Substitutions in a minibinder against a conserved domain protein from Cyanophyceae

The target was a conserved domain protein from Cyanophyceae, with this sequence: MLYLARVHKKSLFGQGELQLLARQAEDGVWMPLRKPEGVTCKEVGPYNIGVLLLVELSEERQVRRAEEAAMKLVEMLHNLSRTHSLVDLSEIESWRQSLTRQSQELSRREAEVAARQEQLQQWENRLREKLSP

The starting design was a helical minibinder of 76 residues: NVFDFFMSKAGGTPEDQQNAQYMAQTFELYELQRKLLRKIRKKVKEDGSEEAKKNERQLKSMVRLFFWLFNFLANS

Structure prediction before any mutation:
């Protein structure tokens, strides 16, 4: 059964709590949950807090699969648009390209922060060497 | 643009920057869904097919969900 969830909490060991926000009914209609519901997920390590996920739960309410919702939702919208010939597919492809650019930009920013942290660590090590007896 | 707007309002931590990215993505998905909903509604008026009506209902539910979700994220 497919849910829309948000990463709510992360532990140091890569486990986390997802907050279930909505469920997809059998007819494909999305229904908000009356009350948000927490489930434990073993594999939230790559996702930051606040990330929207599409999650598949088993009957035992265990997370079977989780994937980032943005690209999957674009895929669903693409299929809907194609089925009805509603829009020039270029709008959907433009959005896909925008998402790719945002992901690349975030990766560049993460790499910049990592490089700066490495520089600060090297600078700290040099100061320690100077101050050591 | 929407991405630049949310990034400019974010705090300086990597977590704040990533959260701003997700708010921008949510807003862009909402706008895309609204555009498609307007077009499918025109199709329903012109054609009236049961398939178009079904897909209008599905898409409407997604638009409502993402409107709620964007406001939820903005207040958290």
């Amino acid at each position: 059964m497919l849910y829309l969830a948000r990463v709510h909490k992360k532990s140091l060991f890569g486990q986390g709590e997802l907050q279930l926000l909505a469920r997809q009914a059998e007819d494909g209609v999305w229904m908000p949950l009356r009350k948000p519901e927490g489930v434990t997920c073993k594999e939230v390590g790559p996702y930051n807090i606040g990330v929207l996920l599409l999650v598949e739960l088993s009957e035992e309410r265990q997370v079977r699969r989780a994937e980032e919702a943005a690209m999957k939702l674009v895929e669903m919208l693409h299929n809907l648009s194609r089925t009805h010939s509603l829009v020039d597919l270029s709008e959907i492809e433009s959005w896909r390209q925008s998402l790719t650019r945002q992901s690349q930009e975030l990766s560049r920013r993460e790499a910049e922060v990592a490089a700066r942290q490495e520089q600060l660590q090297q600078w700290e090590n040099r100061l320690r060497e100077k101050l050591s007896p | 643009n929407v991405f630049d707007f949310f990034m400019s309002k974010a705090g300086g931590t990597p977590e704040d920057q990533q959260n701003a990215q997700y708010m921008a993505q949510t807003f862009e998905l909402y706008e895309l869904q609204r555009k498609l909903l307007r077009k499918i509604r025109k199709k329903v008026k012109e054609d009236g097919s049961e398939e178009a009506k079904k897909n209008e209902r599905q898409l409407k539910s997604m638009v409502r969900l993402f409107f709620w979700l964007f406001n939820f994220l903005a207040n958290s």

The site combined a hydrophobic helical surface, including target L73, L77, L80, W95 and L99, with strands carrying target W30, V51 and L52. The binder's second helix ran from target V51 and L106, past W95, to the loop at L86 and V87. Its third helix stretched from target H84 across W30 to R6, while its first helix met target Q102 and E105. All structures and outcomes described here were computed, and none was measured.

Each trial modified the incumbent, meaning the best design up to that point. In trial 1, the predicted effect of K39→N on binding was neutral. The lysine, on the second helix, had rested against target L86 and V87. Asparagine gave up V87 but stayed against L86 and hydrogen-bonded to its backbone, apparently an even exchange. The starting design remained the incumbent.

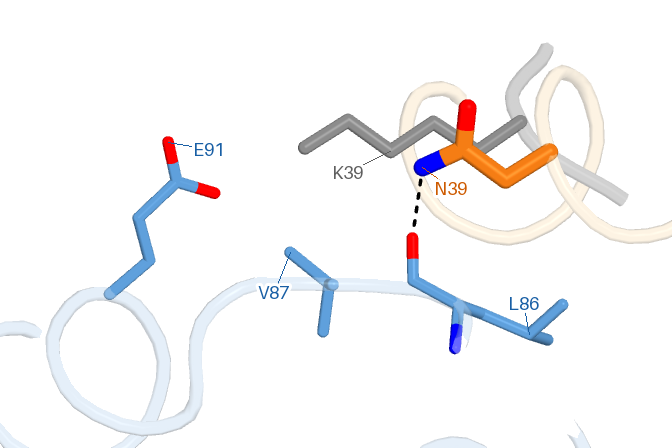
Binder K39→N is shown beside target L86, V87 and E91, with the old side chain gray, the new one orange and target residues blue. Each close-up shows one of several predicted models, with close polar atoms joined by dashes; the text counts only contacts that most of the models share.

Trial 2 combined E28→L, L29→M and N55→F, which together were expected to leave affinity intact. On the second helix, binder position 28 lost its contact with target W95 and its hydrogen bond to Q102, while M29 kept target L73 but not W95. On the third helix, F55 traded a hydrogen bond to target H84 for added contact with L86. Gains may have offset losses, and the set was not kept.

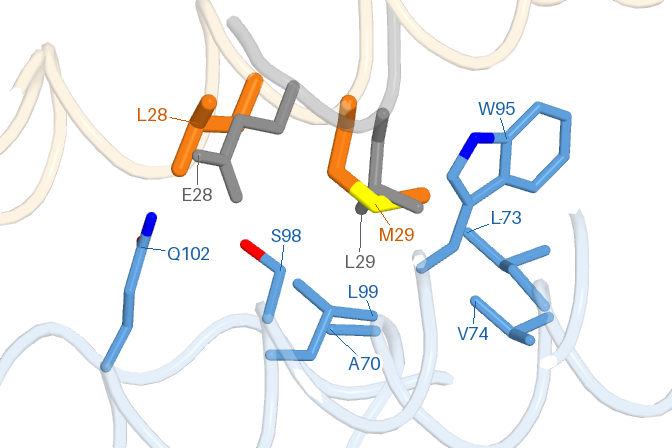
Binder L29→M and E28→L are shown with target L73, W95, L99 and Q102.

With F66→Y in trial 3, affinity was predicted to increase. Both rings lay against target L73 from the third helix, and the added hydroxyl had no evident partner, so the local contacts did not explain the gain. Elsewhere, binder P14 reached target V113, binder Q33 reached L73 and binder Q25 hydrogen-bonded to Q102, while binder Q17 lost its bond to R109. This variant became the incumbent.

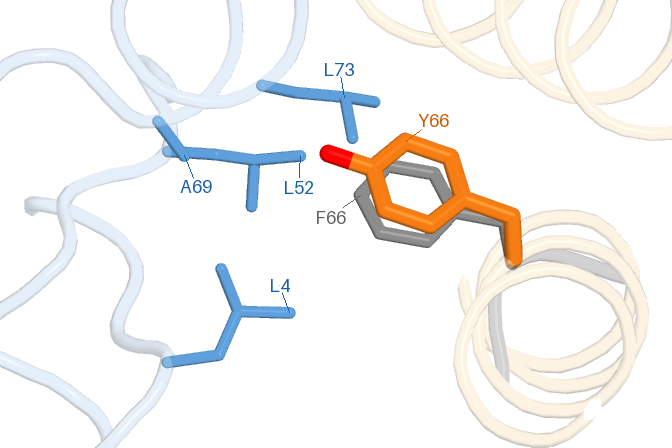
Binder F66→Y is shown with target L4, L52, A69 and L73.

When the binder carried L32→E in trial 4, its modelled affinity fell. Leucine had sat against target L77 and W95 midway along the second helix, whereas glutamate only grazed W95. The binder shifted on the target, and its F3, P14 and Q21 lost contacts as others formed. The likely cause was the cost of putting a carboxylate on a hydrophobic patch, and L32 stayed.

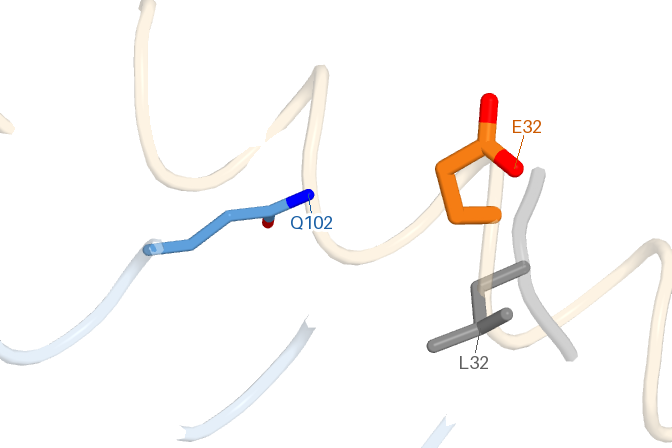
Binder L32→E is shown with target Q102, the old binder superimposed on the new pose.

In the Q18→V variant of trial 5, the binder's predicted hold on the target was unchanged. In the incumbent, this glutamine near the start of the second helix hydrogen-bonded to target E110, which valine merely brushed. That bond seemed to be worth little, as did the one from binder Q25 to target Q102, which also disappeared. Valine was not adopted.

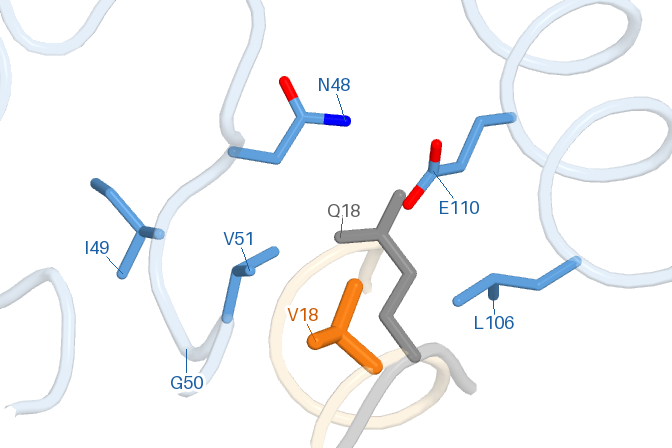
Binder Q18→V is shown with target G50, V51, L106 and E110.

Trial 6 modified the binder through E28→W, and its computed affinity held steady. Glutamate had leaned on target W95, while the indole lay along S98, L99 and Q102 instead. Neighbouring binder residues Q25 and L29 lost contacts, which may have cancelled any benefit from the larger side chain. The incumbent stood.

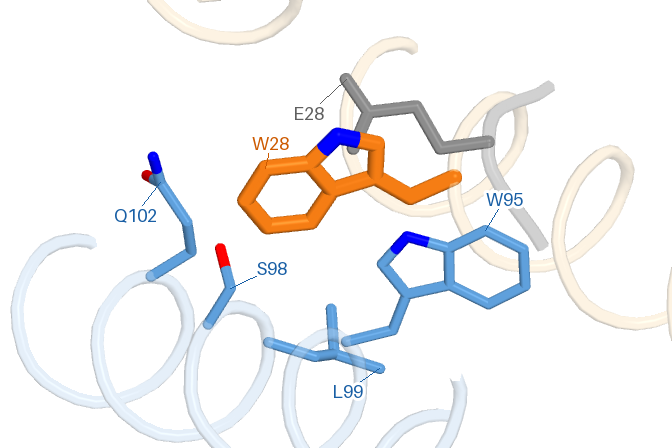
Binder E28→W is shown with target W95, S98, L99 and Q102.

In trial 7, the effect of M62→F on predicted binding was negative. Methionine, on the third helix, had fitted against target W30 and L73. Phenylalanine kept W30 but met M76 and L77 in place of L73. Second-helix contacts changed too: binder Y22 gained a hydrogen bond to the target L52 backbone, while binder L29 left target A70. A rigid ring may have suited this space less well than a flexible chain, and M62 was retained.

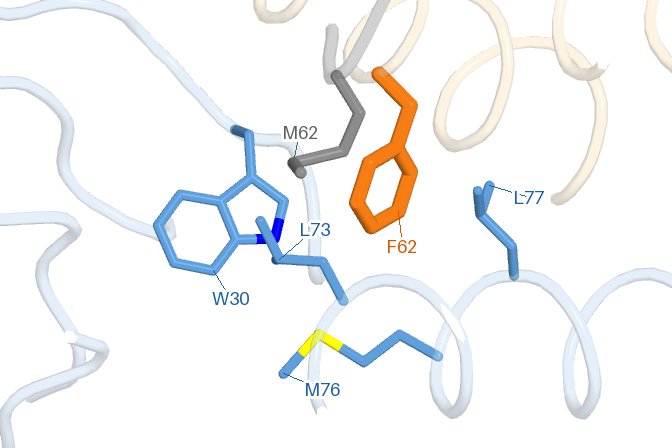
Binder M62→F is shown with target W30, L73, M76 and L77.

M7→D, in trial 8, was expected to leave affinity about where it was. The first-helix methionine had touched target R109. Aspartate might have paired with that arginine, but it found no lasting partner on the target. The methionine contact therefore appeared dispensable, though the incumbent was not replaced.

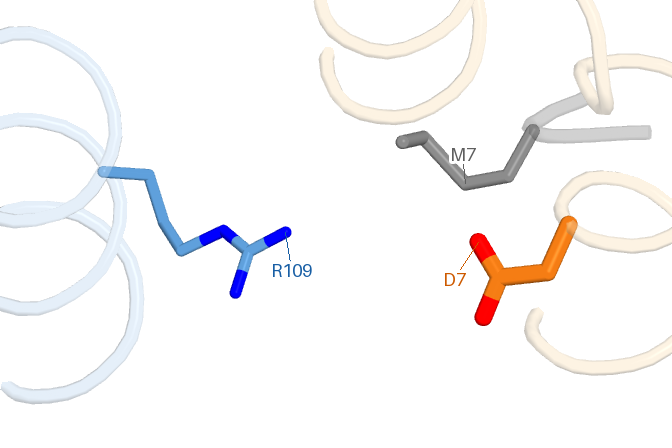
Binder M7→D is shown with target R109.

With I40→F, S61→I and L73→E together in trial 9, affinity was predicted to decrease sharply. Binder I40 had nestled against target L80, H84 and L86. Binder S61 had contacted target V29 and W30, hydrogen-bonding to the W30 backbone, and binder L73 had only skimmed target R6. The variant could not be placed reliably on the target, leaving no new contacts to interpret. Crowding at position 40 or loss of the serine hydroxyl were plausible causes, but no substitution could be blamed alone. All were dropped.

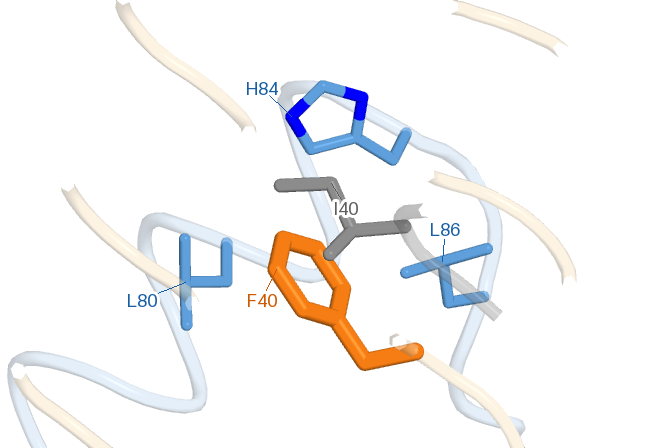
Binder I40→F is shown with target L80, H84 and L86.

When the binder carried Y22→N in trial 10, its predicted affinity rose greatly. The second-helix tyrosine had lain across target G50, V51 and L106. Asparagine hydrogen-bonded to the G50 backbone and contacted L52, and binder Q18 settled against target G50 and V51. A smaller polar side chain probably let this end of the helix sit better against the strand. The new incumbent carried N22 and Y66.

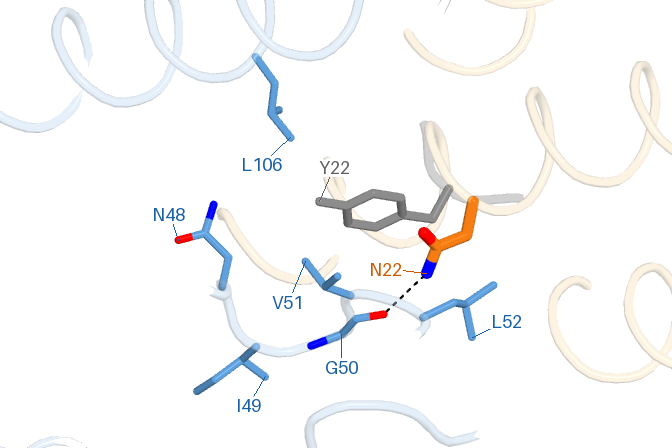
Binder Y22→N is shown with target G50, V51, L52 and L106.

In trial 11's variant, with Q21→L, Q33→A and Y66→F, the modelled hold on the target was stronger. Binder L21 fitted against target Q102, S103 and L106, which glutamine had scarcely reached. Binder A33 kept target L77 but lost L73, and the restored F66 met target L73 as tyrosine had. Binder Q25 also gained hydrogen bonds to target S103 and the L99 backbone. Closer packing around position 21 was a reasonable explanation, although no variant isolated it. All three substitutions joined N22 in the incumbent.

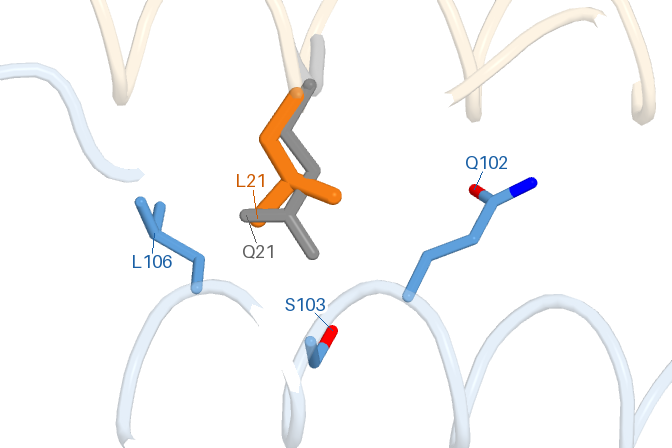
Binder Q21→L is shown with target Q102, S103 and L106.

Trial 12 altered the binder through Q18→L, and predicted affinity held steady. Leucine preserved the glutamine's contacts with target G50 and V51 and added L106. Extra hydrophobic contact at this end of the interface seemed to offer little, and it was not carried forward.

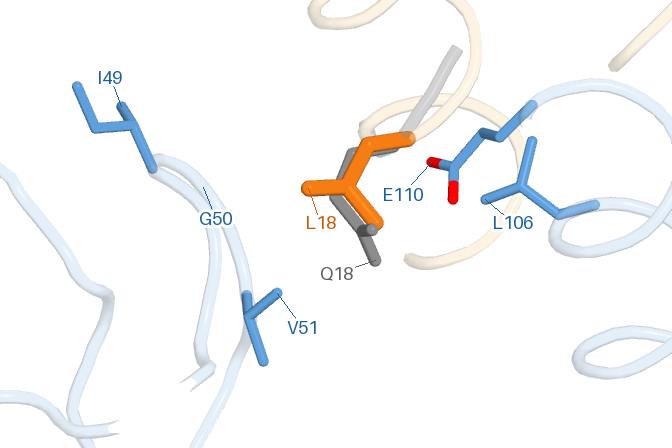
Binder Q18→L is shown with target G50, V51 and L106.

In trial 13, the joint effect of Q18→R, E28→Q and N55→T on computed binding was neutral. Arginine added contact with target L106 and a salt bridge to E110. Binder Q28 kept the hydrogen bond to target Q102 but not the one to S98, and T55 reproduced the asparagine's contacts with target L80 and H84. Salt bridges open to water often yield little, which may have applied here. The incumbent stayed.

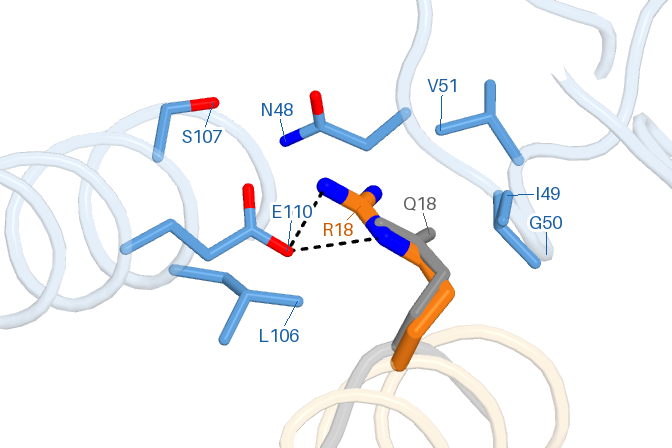
Binder Q18→R is shown with target G50, V51, L106 and E110.

F3→S, L36→E and K43→Y, in trial 14, were expected to preserve affinity. Binder S3 kept target Q102 but lost E105. Binder L36 had contacted target L77, S81, L86 and V87, whereas glutamate retained L77, hydrogen-bonded to S81 and came near the like charge of target E91. Binder Y43 exchanged the lysine's faint contacts with target H84 and L86 for packing and a hydrogen bond with R82. The new bonds may have compensated for lost packing, but the set was not kept.

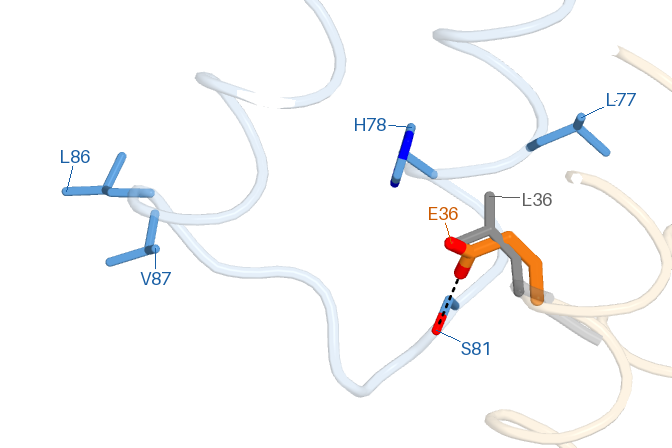
Binder L36→E is shown with target L77, S81, L86 and V87.

With K39→E in trial 15, affinity was predicted to stay put. Like asparagine earlier, glutamate kept target L86 and lost V87. Positive, neutral and negative side chains had thus fared alike, suggesting that charge mattered little here. The incumbent kept K39.

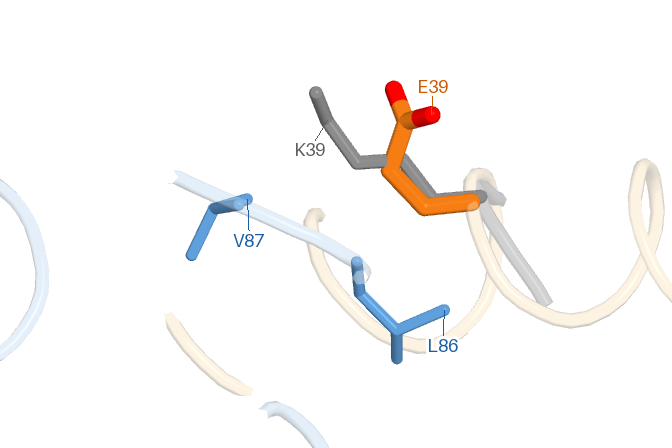
Binder K39→E is shown with target L86 and V87.

When the binder carried W68→F in trial 16, its modelled affinity stayed level. Tryptophan, late in the third helix, had covered target L21 and P32. The smaller ring kept only P32, while binder L69 picked up target L52. The full indole appeared unnecessary, but the incumbent was unchanged.

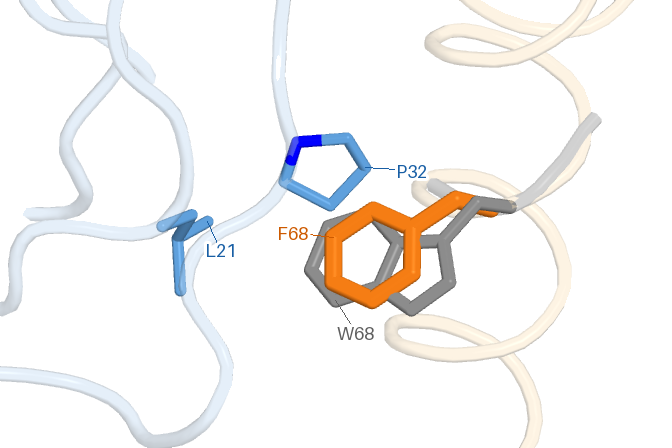
Binder W68→F is shown with target L21 and P32.

In the M7→W variant of trial 17, the predicted hold on the target was much the same. Tryptophan added target L106 to the methionine's contact with R109, and binder D4 formed a salt bridge with that arginine. Farther away, binder L32 lost target I92 and binder K39 lost V87. Taken with the aspartate result, this suggested that position 7 had little influence, and M7 remained.

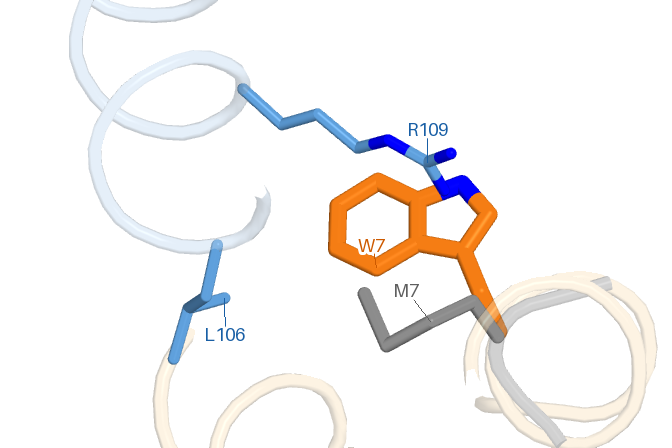
Binder M7→W is shown with target L106 and R109.

Trial 18 changed the binder through W68→Y, and computed affinity held steady. Like phenylalanine, tyrosine retained target P32 and lost target L21. Any of the three aromatic rings seemed adequate, with no apparent benefit from the hydroxyl. The substitution was not adopted.

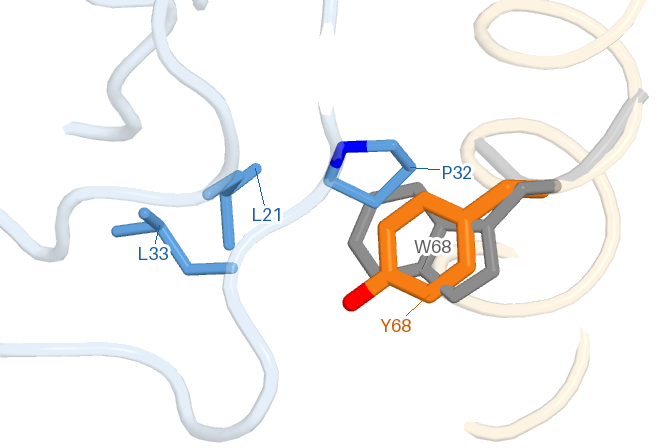
Binder W68→Y is shown with target L21, P32 and L33.

In trial 19, the combined effect of N22→E, E31→A and L32→F on predicted binding was neutral. Binder E22 contacted target V51 and L52 and hydrogen-bonded to the backbone of L52 instead of G50. Binder A31 still touched target W95, and F32 matched the leucine's contacts with target L77, I92 and W95. Each position seemed to keep its role, and the incumbent stood.

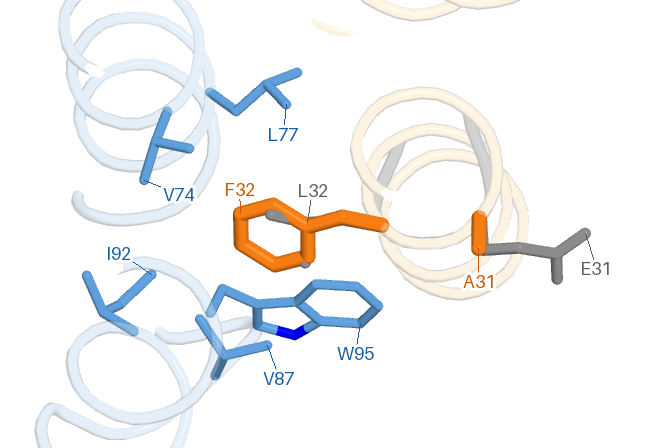
Binder L32→F and E31→A are shown with target L77, I92 and W95.

The best design overall came from trial 11 and was predicted to bind far better than the start, with a confidently modelled interface. Because position 66 had returned to phenylalanine, it differed from the start only by Q21→L, Y22→N and Q33→A: NVFDFFMSKAGGTPEDQQNALNMAQTFELYELARKLLRKIRKKVKEDGSEEAKKNERQLKSMVRLFFWLFNFLANS

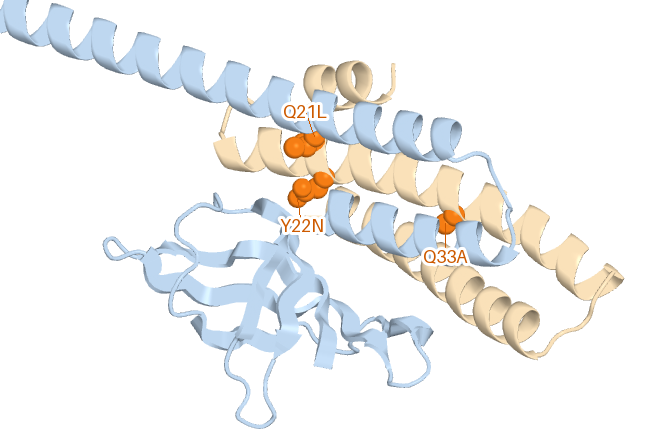
The whole final complex is shown with the target pale blue, the binder pale orange and the side chains that differ from the start as orange spheres.

The predictions favored a binder whose second and third helices carried the interface. The clearest preference was at binder position 22, for a polar side chain smaller than tyrosine that could reach the target backbone around G50 and L52. Asparagine served, and glutamate was tolerated alongside other substitutions. Binder position 32 called for a hydrophobic side chain against target L77 and W95, either leucine or, in combination, phenylalanine. Position 62 did better with flexible methionine beside target W30. Binder L21, A33 and F66 were favored as a group, with Q25 and E28 supplying hydrogen bonds to the adjacent target helix.

Binder positions 7, 18 and 39 accepted varied chemistry, and position 68 accepted each aromatic ring tried, all without predicted gain. The changes the predictions argued against were a negative charge at 32, phenylalanine at 62, a return to tyrosine at 22, and the combination of I40→F, S61→I and L73→E.